Side-chain swaps in a minibinder against a response regulator

The target is a response regulator from Gammaproteobacteria.

Target sequence: MSSQTVWLPTALYTALIRLQMDDFTAIGFVNAIFGDKAESQIRKRRYTFIYRHLIKLVNQGLLKRKNVDDGRRFSHFIRTPKFDEVHFKEEFIGPDALVTESGKERELETYESVLEGLSARAQHYRQALQECDSMLTEYQELRSDFSILDLAIERAINHTVAESRDLRGRLEAVERLLRGLMAFRSAS

Starting binder sequence: MSKKEQLLEILYFFLKVTVGSSSAAELFRYIEKLQRGEMSLITYILLYVLLNEIADDFEEEIRREKGLNREEFRKFRAEIIGEARRLMREIMDS

Here is the predicted structure of the unmutated complex.
Amino acid sequence: MSSQTVWLPTALYTALIRLQMDDFTAIGFVNAIFGDKAESQIRKRRYTFIYRHLIKLVNQGLLKRKNVDDGRRFSHFIRTPKFDEVHFKEEFIGPDALVTESGKERELETYESVLEGLSARAQHYRQALQECDSMLTEYQELRSDFSILDLAIERAINHTVAESRDLRGRLEAVERLLRGLMAFRSAS
Amino acid sequence: MSKKEQLLEILYFFLKVTVGSSSAAELFRYIEKLQRGEMSLITYILLYVLLNEIADDFEEEIRREKGLNREEFRKFRAEIIGEARRLMREIMDS
């Protein structure tokens, strides 16, 4: 009697075989593998794809649905003993569209175009930070020279400090990407 | 094992230690692209940046999975990230 081979799309192979997930809802599965940040239409497409394939596994006896008698809103999918008796192979298919001609601008971006854009953003943030520093210096001088303005200047300082903190975060994010680009290309 | 398969093994390790996080979901999308032959120079670079972020943000999980102290982790991190980069470059050049 030949052993059964069962083909799983990448998301199912990853979750069930590599991550050894068991006792899950279809929504929990989608969130664990794809995250929960996608637009509504993408999330529905992923859910439909995953649910359909989970049902196929139920029909093959490899998973079972546990009814909601315990008060849960959604069925849980649980492995059966047969799950451990079959050989799984991975199919490289999934619910998300392949990169298409409509996404061509991202696919046509080159290393140099991305590097130039990130460098320009970093330069912009550095300049804005330098301007914040100059403003803070001037506010301290004005506070010293015009004590009647003290409260107004304090509010301006607090706003500029908050803006400076935001710009530092943005600059650090861009610089992390730039460091990755440079390290990827130049290290042996 | 092919260079692609060797790289995927590294990515599956990082996927395991990040399970349940937004980093895992992001990493999975790169795994899909790699398996389907959809990677480009830019996507490899973004993946490399992501792996460095994971190594920084999930140090405790990695140390627990591999049984490493902090000094051993630094060596392991350098080796696994370096190997991932080498594989990415070799795949691009083939």
């Amino acid at each position: 009697m030949s052993s059964q081979t069962v083909w799983l799309p990448t998301a199912l192979y990853t979750a069930l075989i590599r991550l050894q997930m068991d006792d899950f809802t279809a929504i929990g599965f989608v969130n664990a593998i794809f995250g929960d940040k996608a637009e509504s239409q993408i999330r529905k497409r992923r859910y439909t794809f995953i649910y359909r394939h989970l049902i196929k596994l139920v029909n093959q006896g490899l998973l079972k649905r546990k009814n909601v008698d315990d008060g849960r809103r959604f069925s849980h999918f649980i492995r059966t003993p047969k799950f451990d008796e079959v050989h799984f192979k991975e199919e490289f298919i999934g619910p998300d569209a392949l990169v298409t001609e409509s996404g061509k601008e991202r696919e046509l971006e080159t290393y140099e175009s991305v590097l130039e854009g990130l460098s320009a953003r970093a330069q912009h943030y550095r300049q804005a930070l330098q301007e914040c520093d100059s403003m803070l210096t001037e506010y301290q001088e004005l506070r010293s020279d015009f004590s009647i303005l003290d409260l107004a200047i304090e509010r301006a300082i607090n706003h500029t400090v908050a803006e400076s903190r935001d710009l530092r975060g943005r600059l650090e994010a861009v610089e992390r990407l730039l460091r990755g680009l440079m390290a990827f290309r130049s290290a042996s | 094992m092919s260079k692609k398969e060797q790289l995927l093994e590294i990515l599956y390790f990082f996927l395991k230690v990040t399970v349940g996080s937004s980093s895992a979901a992001e990493l999975f999308r790169y795994i899909e692209k790699l398996q389907r032959g959809e990677m480009s120079l830019i996507t490899y670079i973004l993946l490399y940046v992501l792996l460095n972020e994971i190594a920084d943000d999930f140090e405790e999980e990695i140390r627990r999975e591999k049984g490493l102290n902090r000094e051993e982790f630094r060596k392991f991190r350098a080796e696994i990230i370096g190997e991932a980069r080498r594989l990415m470059r070799e795949i691009m050049d083939s």

All structures and outcomes here are computed, and none has been checked by experiment.

What happens if we swap binder Lys33 to Arg and Arg36 to Glu, both in helix 2? The starting binder, our first reference, cannot be placed reliably on the target, so their contacts are unknown.

Prediction: The mutant is disfavored by the calculation. Its placement is also uncertain, leaving no contacts to explain why.

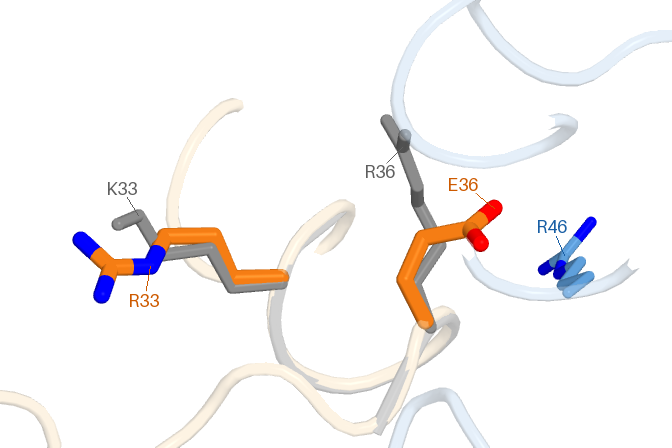
Lys33 to Arg and Arg36 to Glu near target Arg46, with old side chains gray, new ones orange and target residues blue. Only one of the repeated predictions is pictured each time, with dashes for its possible hydrogen bonds; some don't hold up in repeat predictions, and the text doesn't count them.

What about Ile45 to Ala in helix 3 with Met92 to Val in helix 4, again without known contacts?

Prediction: The pair is computed to be favorable and becomes the reference. Ala45 sits against target Tyr111 and Phe184, while Val92 has no lasting contact. A smaller residue may let helix 3 settle against those rings, though neither swap is tested alone.

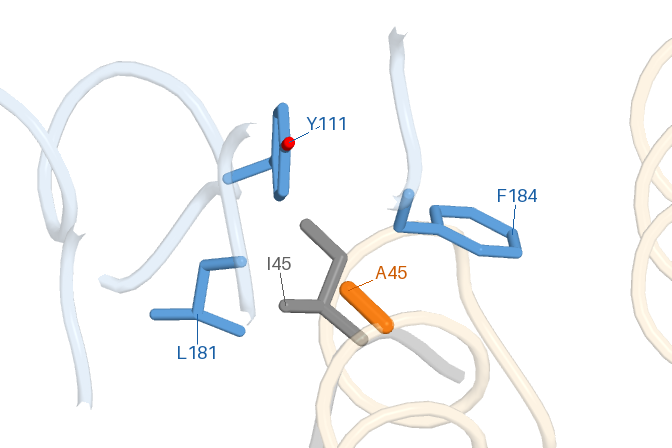
Ile45 to Ala beside target Tyr111, Leu181 and Phe184.

Binder Tyr12, in helix 1, lies against target Arg18 and hydrogen-bonds to it, while loop residue Glu38 touches target Leu98. How does Tyr12 to Met with Glu38 to Tyr fare?

Prediction: It is expected to reduce affinity, and the binding position becomes uncertain. Losing the tyrosine's hydrogen bond may contribute.

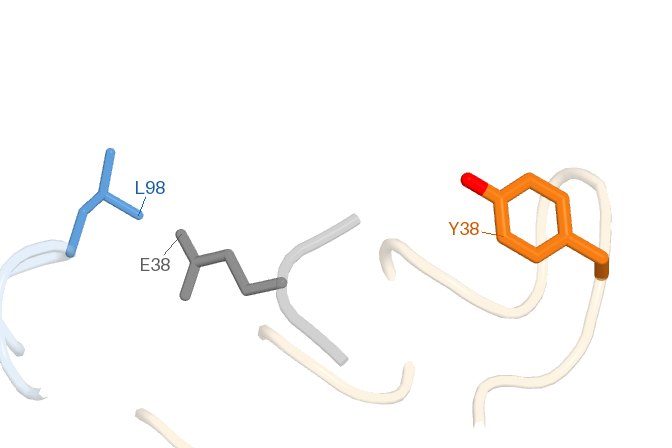
Glu38 to Tyr beside target Leu98.

Binder Arg36 also rests on target Leu98. What does Arg36 to Lys do?

Prediction: The swap is computed to be unfavorable, with no dependable placement. Both residues are positive, so arginine's reach or its flat, hydrogen-bonding tip probably matters beyond charge.

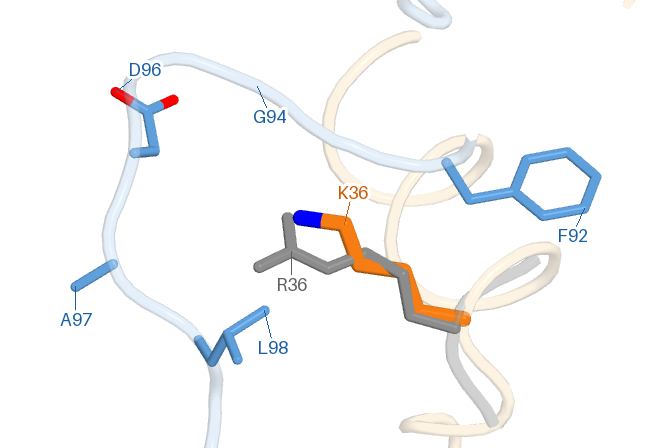
Arg36 to Lys near target Phe92, Asp96 and Leu98.

In the binder, loop residue Ser40 has no consistent partner, and Arg89 in helix 4 leans on target Phe184. What follows from Ser40 to Arg and Arg89 to Leu?

Prediction: The mutant is strongly favored by the calculation, and both swaps are carried forward. Arg40 hydrogen-bonds to the target backbone at Arg106 and Glu109, while Leu89 keeps the Phe184 contact. Elsewhere, binder Arg29 forms a salt bridge with target Asp96, and binder Leu41 meets target Arg185. Longer reach from the loop, a nonpolar partner for the ring, or both could be responsible.

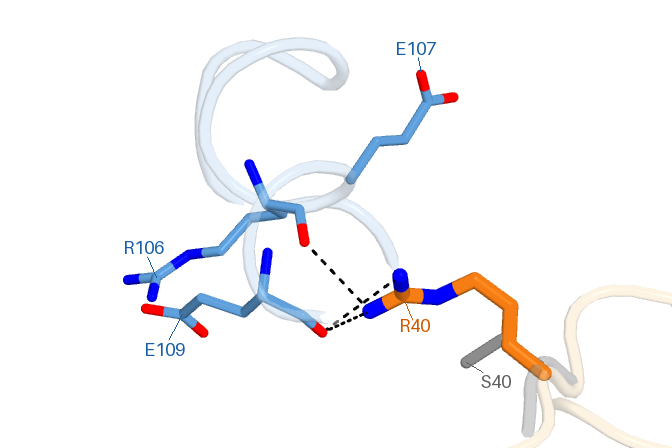
Ser40 to Arg beside target Arg106, Glu107 and Glu109.

Leu41, in helix 3, now touches target Tyr111, Phe184 and Arg185. What would you expect from Leu41 to Glu?

Prediction: It is expected to enhance affinity and joins the reference. Glu41 stays against Tyr111 and forms a salt bridge with Arg185, which also gains a bridge to binder Asp93 and contact with binder Leu89. Charge pairing seems to outweigh the loss of binder Arg36's hydrogen bond to the target backbone at Phe92.

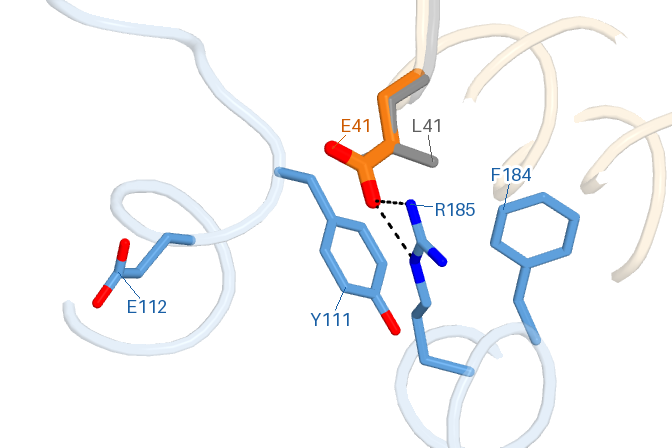
Leu41 to Glu near target Tyr111, Phe184 and Arg185.

Ala25, in helix 2, touches target Phe34, and Glu41 pairs with target Arg185. What if we combine Ala25 to Asp with Glu41 to Tyr?

Prediction: The combination is computed to be highly unfavorable. Asp25 has no stable contact, and Tyr41 lies against target Glu107, Leu108, Tyr111 and Phe184. The binder shifts, and helix 1 loses contacts with target Arg18 and Leu19. Both the missing salt bridge and a charge beside Phe34 are plausible causes.

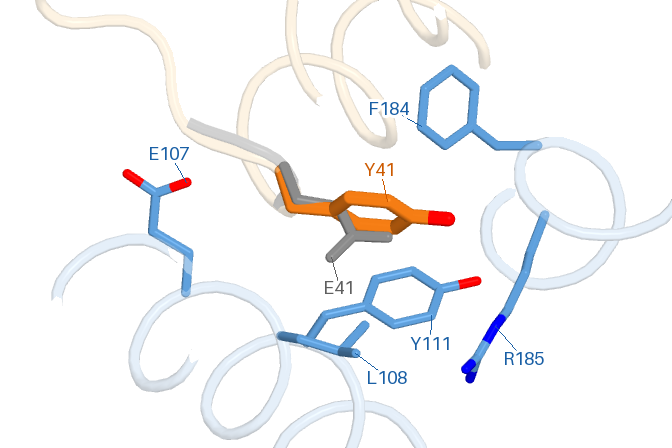
Glu41 to Tyr with target Glu107, Leu108, Tyr111, Phe184 and Arg185.

Return to binder Arg36, lying against target Leu98. How does Arg36 to Leu compare?

Prediction: It is expected to reduce affinity sharply. Leu36 finds no regular partner, and the binder moves, bringing its Ile42 to target Thr110 while losing contacts with target Arg18 and Leu19. As with lysine, the result suggests that arginine's particular shape helps position the binder.

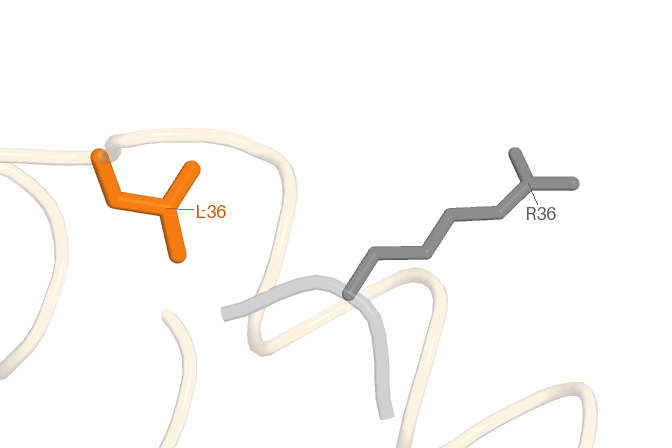
Arg36 to Leu, with no target residue near enough to draw.

In helix 3, Ala45 touches target Tyr111 and Phe184, and Tyr48 covers target Ala183 and Phe184. What comes of Ala45 to Met with Tyr48 to Ile?

Prediction: The mutant is strongly disfavored by the calculation. Met45 adds target Leu181 to its neighbors, but Ile48 retains only Phe184. Binder Arg40 loses a salt bridge to target Glu101, and binder Arg85 a hydrogen bond to target Ala183. Crowding at 45 or reduced coverage at 48 may be responsible.

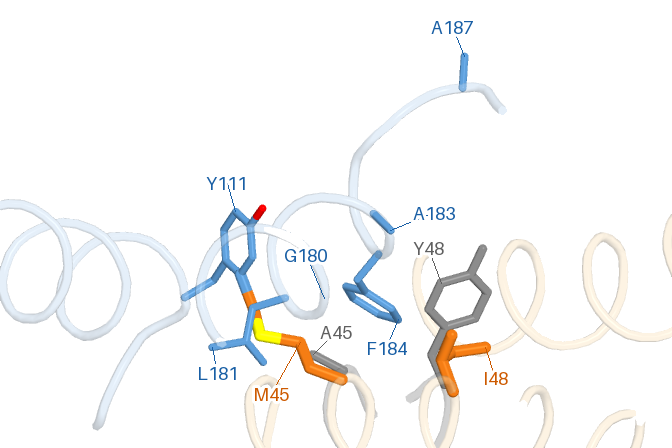
Ala45 to Met and Tyr48 to Ile near target Tyr111, Leu181, Ala183 and Phe184.

Binder Arg40 pairs with target Glu101, bonds to the backbone of target Glu109, and lies against the similarly charged target Arg106. What does Arg40 to Trp change?

Prediction: The swap is computed to be roughly neutral, and the reference keeps arginine. Trp40 retains only the packing against Arg106. Relief from charge repulsion may offset the lost polar bonds.

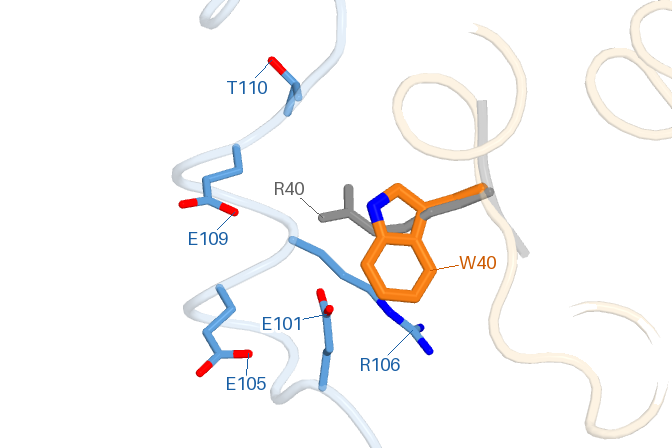
Arg40 to Trp near target Glu101, Arg106 and Glu109.

With binder Tyr12 bonded to target Arg18 and Ala25 touching target Phe34, how do Tyr12 to Trp and Ala25 to Tyr fare together?

Prediction: They are disfavored by the calculation. Trp12 touches Arg18 without the hydrogen bond, and Tyr25 meets target Arg46 instead of Phe34. Binder Leu15 parts from target Leu19, and binder Arg40 from target Glu101. Either larger side chain could disturb the fit.

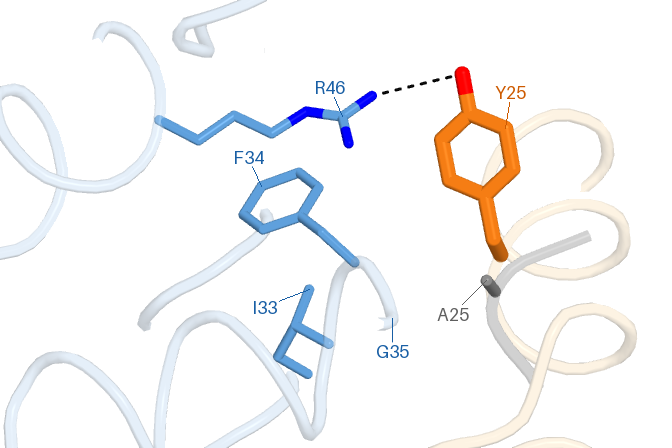
Ala25 to Tyr near target Ile33, Phe34 and Arg46.

Arg85, in helix 4, hydrogen-bonds to the target backbone from Ala183 through Arg185 and touches target Phe184 and Ala187. Binder Tyr48 covers the same Ala183 and Phe184. What about Tyr48 to Val with Arg85 to Leu?

Prediction: The pair is expected to reduce affinity greatly, and no reliable arrangement emerges. Valine lacks the ring and leucine's side chain cannot hydrogen-bond, so either loss might matter.

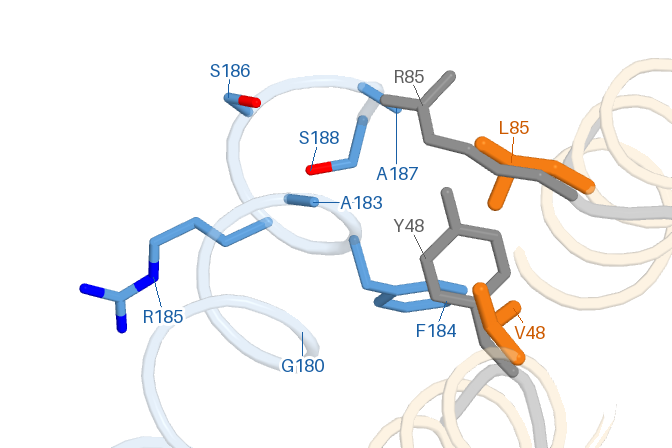
Tyr48 to Val and Arg85 to Leu near target Ala183, Phe184, Arg185 and Ala187.

Leu46, in helix 3, contacts target Leu181, while Asp93, in helix 4, pairs with target Arg185. Where do Leu46 to Lys and Asp93 to Leu lead?

Prediction: The mutant is computed to be unfavorable. Lys46 only grazes Leu181, and Leu93 makes no persistent contact. Binder Arg40 trades target Glu101 for Glu107, and binder Arg36 leaves target Leu98. The cost probably comes from weaker nonpolar packing, the lost Arg185 bridge, or both.

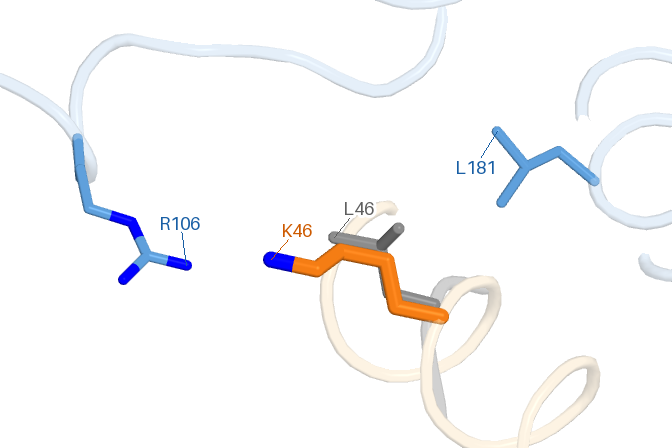
Leu46 to Lys near target Arg106 and Leu181.

Lys16, in helix 1, rests on target Leu19, and Ala24, in helix 2, just brushes target Ala32 and Ile33. What is the effect of Lys16 to Arg with Ala24 to Gly?

Prediction: The mutant is favored by the calculation and becomes the reference. Arg16 still rests on Leu19, and Gly24 has no sustained contact, so the contacts do not explain the gain.

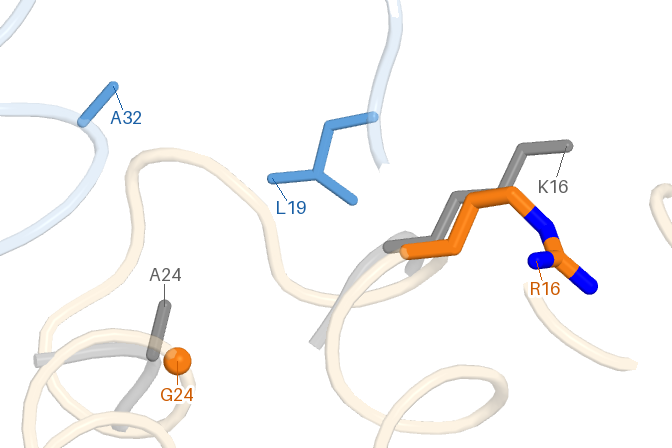
Lys16 to Arg and Ala24 to Gly with target Leu19 and Ala32.

Consider the binder's Tyr12, bonded to target Arg18, and Tyr48, over target Ala183 and Phe184. What happens with Tyr12 to Gln and Tyr48 to Ile?

Prediction: The pair is computed to be very unfavorable. Gln12 touches Arg18 without a hydrogen bond, and Ile48 hardly reaches Phe184. Binder Gln35 loses its bond to target Thr10, and binder Arg36 its contact with target Leu98. The rings may supply packing that these replacements cannot, though their separate roles are unresolved.

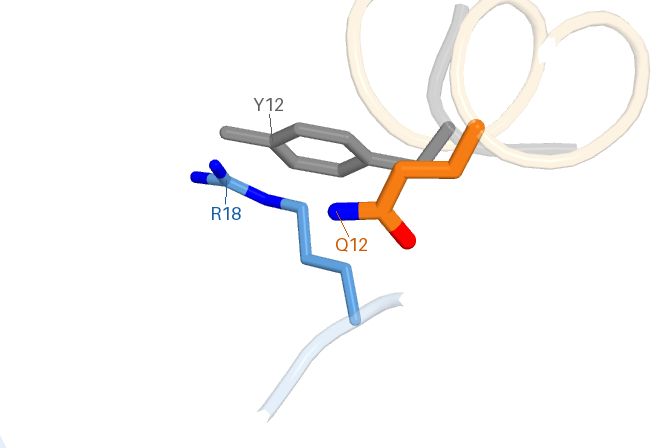
Tyr12 to Gln beside target Arg18.

Binder Arg85 bonds to the target backbone at Ala183, Phe184 and Arg185, and lies against target Phe184 and Ala187. How does Arg85 to Gln fare?

Prediction: It is expected to leave affinity about unchanged and is not kept. Gln85 hydrogen-bonds to the target backbone at Ala183, Phe184 and Ser186, suggesting that donating hydrogen bonds matters more here than charge.

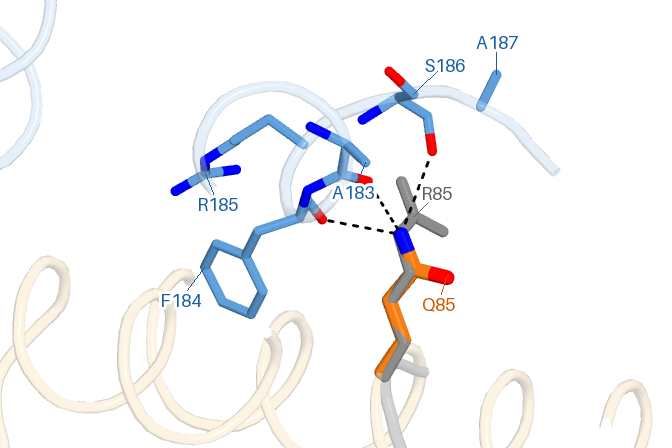
Arg85 to Gln near target Ala183, Phe184, Arg185 and Ser186.

The best design overall carries Lys16 to Arg, Ala24 to Gly, Ser40 to Arg, Leu41 to Glu, Ile45 to Ala, Arg89 to Leu and Met92 to Val. The calculation strongly favors it over the start and models its interface with confidence.

Final binder sequence: MSKKEQLLEILYFFLRVTVGSSSGAELFRYIEKLQRGEMREITYALLYVLLNEIADDFEEEIRREKGLNREEFRKFRAEIIGEARRLMLEIVDS

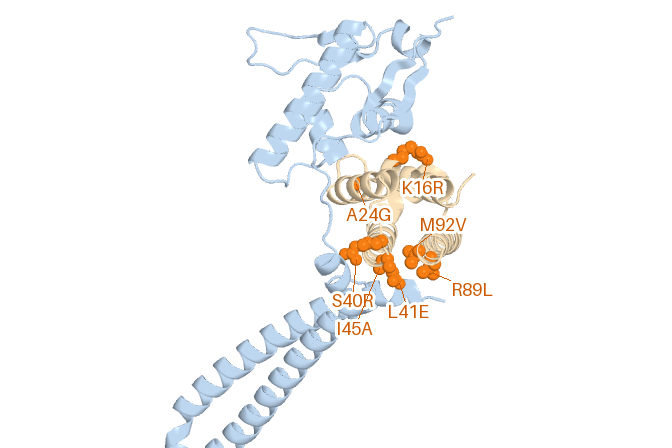
The final complex, with the target pale blue, the binder pale orange and side chains that differ from the start as orange spheres.

What, then, does this target want? The predictions favor close packing around target Tyr111, Leu181 and Phe184, using a small binder residue at 45, leucines at 46 and 89, and tyrosine at 48. They favor acidic residues at binder positions 41 and 93, facing target Arg185. Elsewhere in the binder, they favor Tyr12 against target Arg18, alanine at 25 against target Phe34, and arginine at 36 against target Leu98. Of these preferences, only those at 36 and 41 rest on single swaps.

There is more freedom at binder position 40, where arginine and tryptophan both reach target Arg106, and at 85, where arginine and glutamine both bond to the target backbone. The predictions argue against replacing Arg36, even with lysine, against giving up the tyrosines at 12 and 48, against enlarging 25 or 45, and against putting charge on the nonpolar contacts at 25 and 46.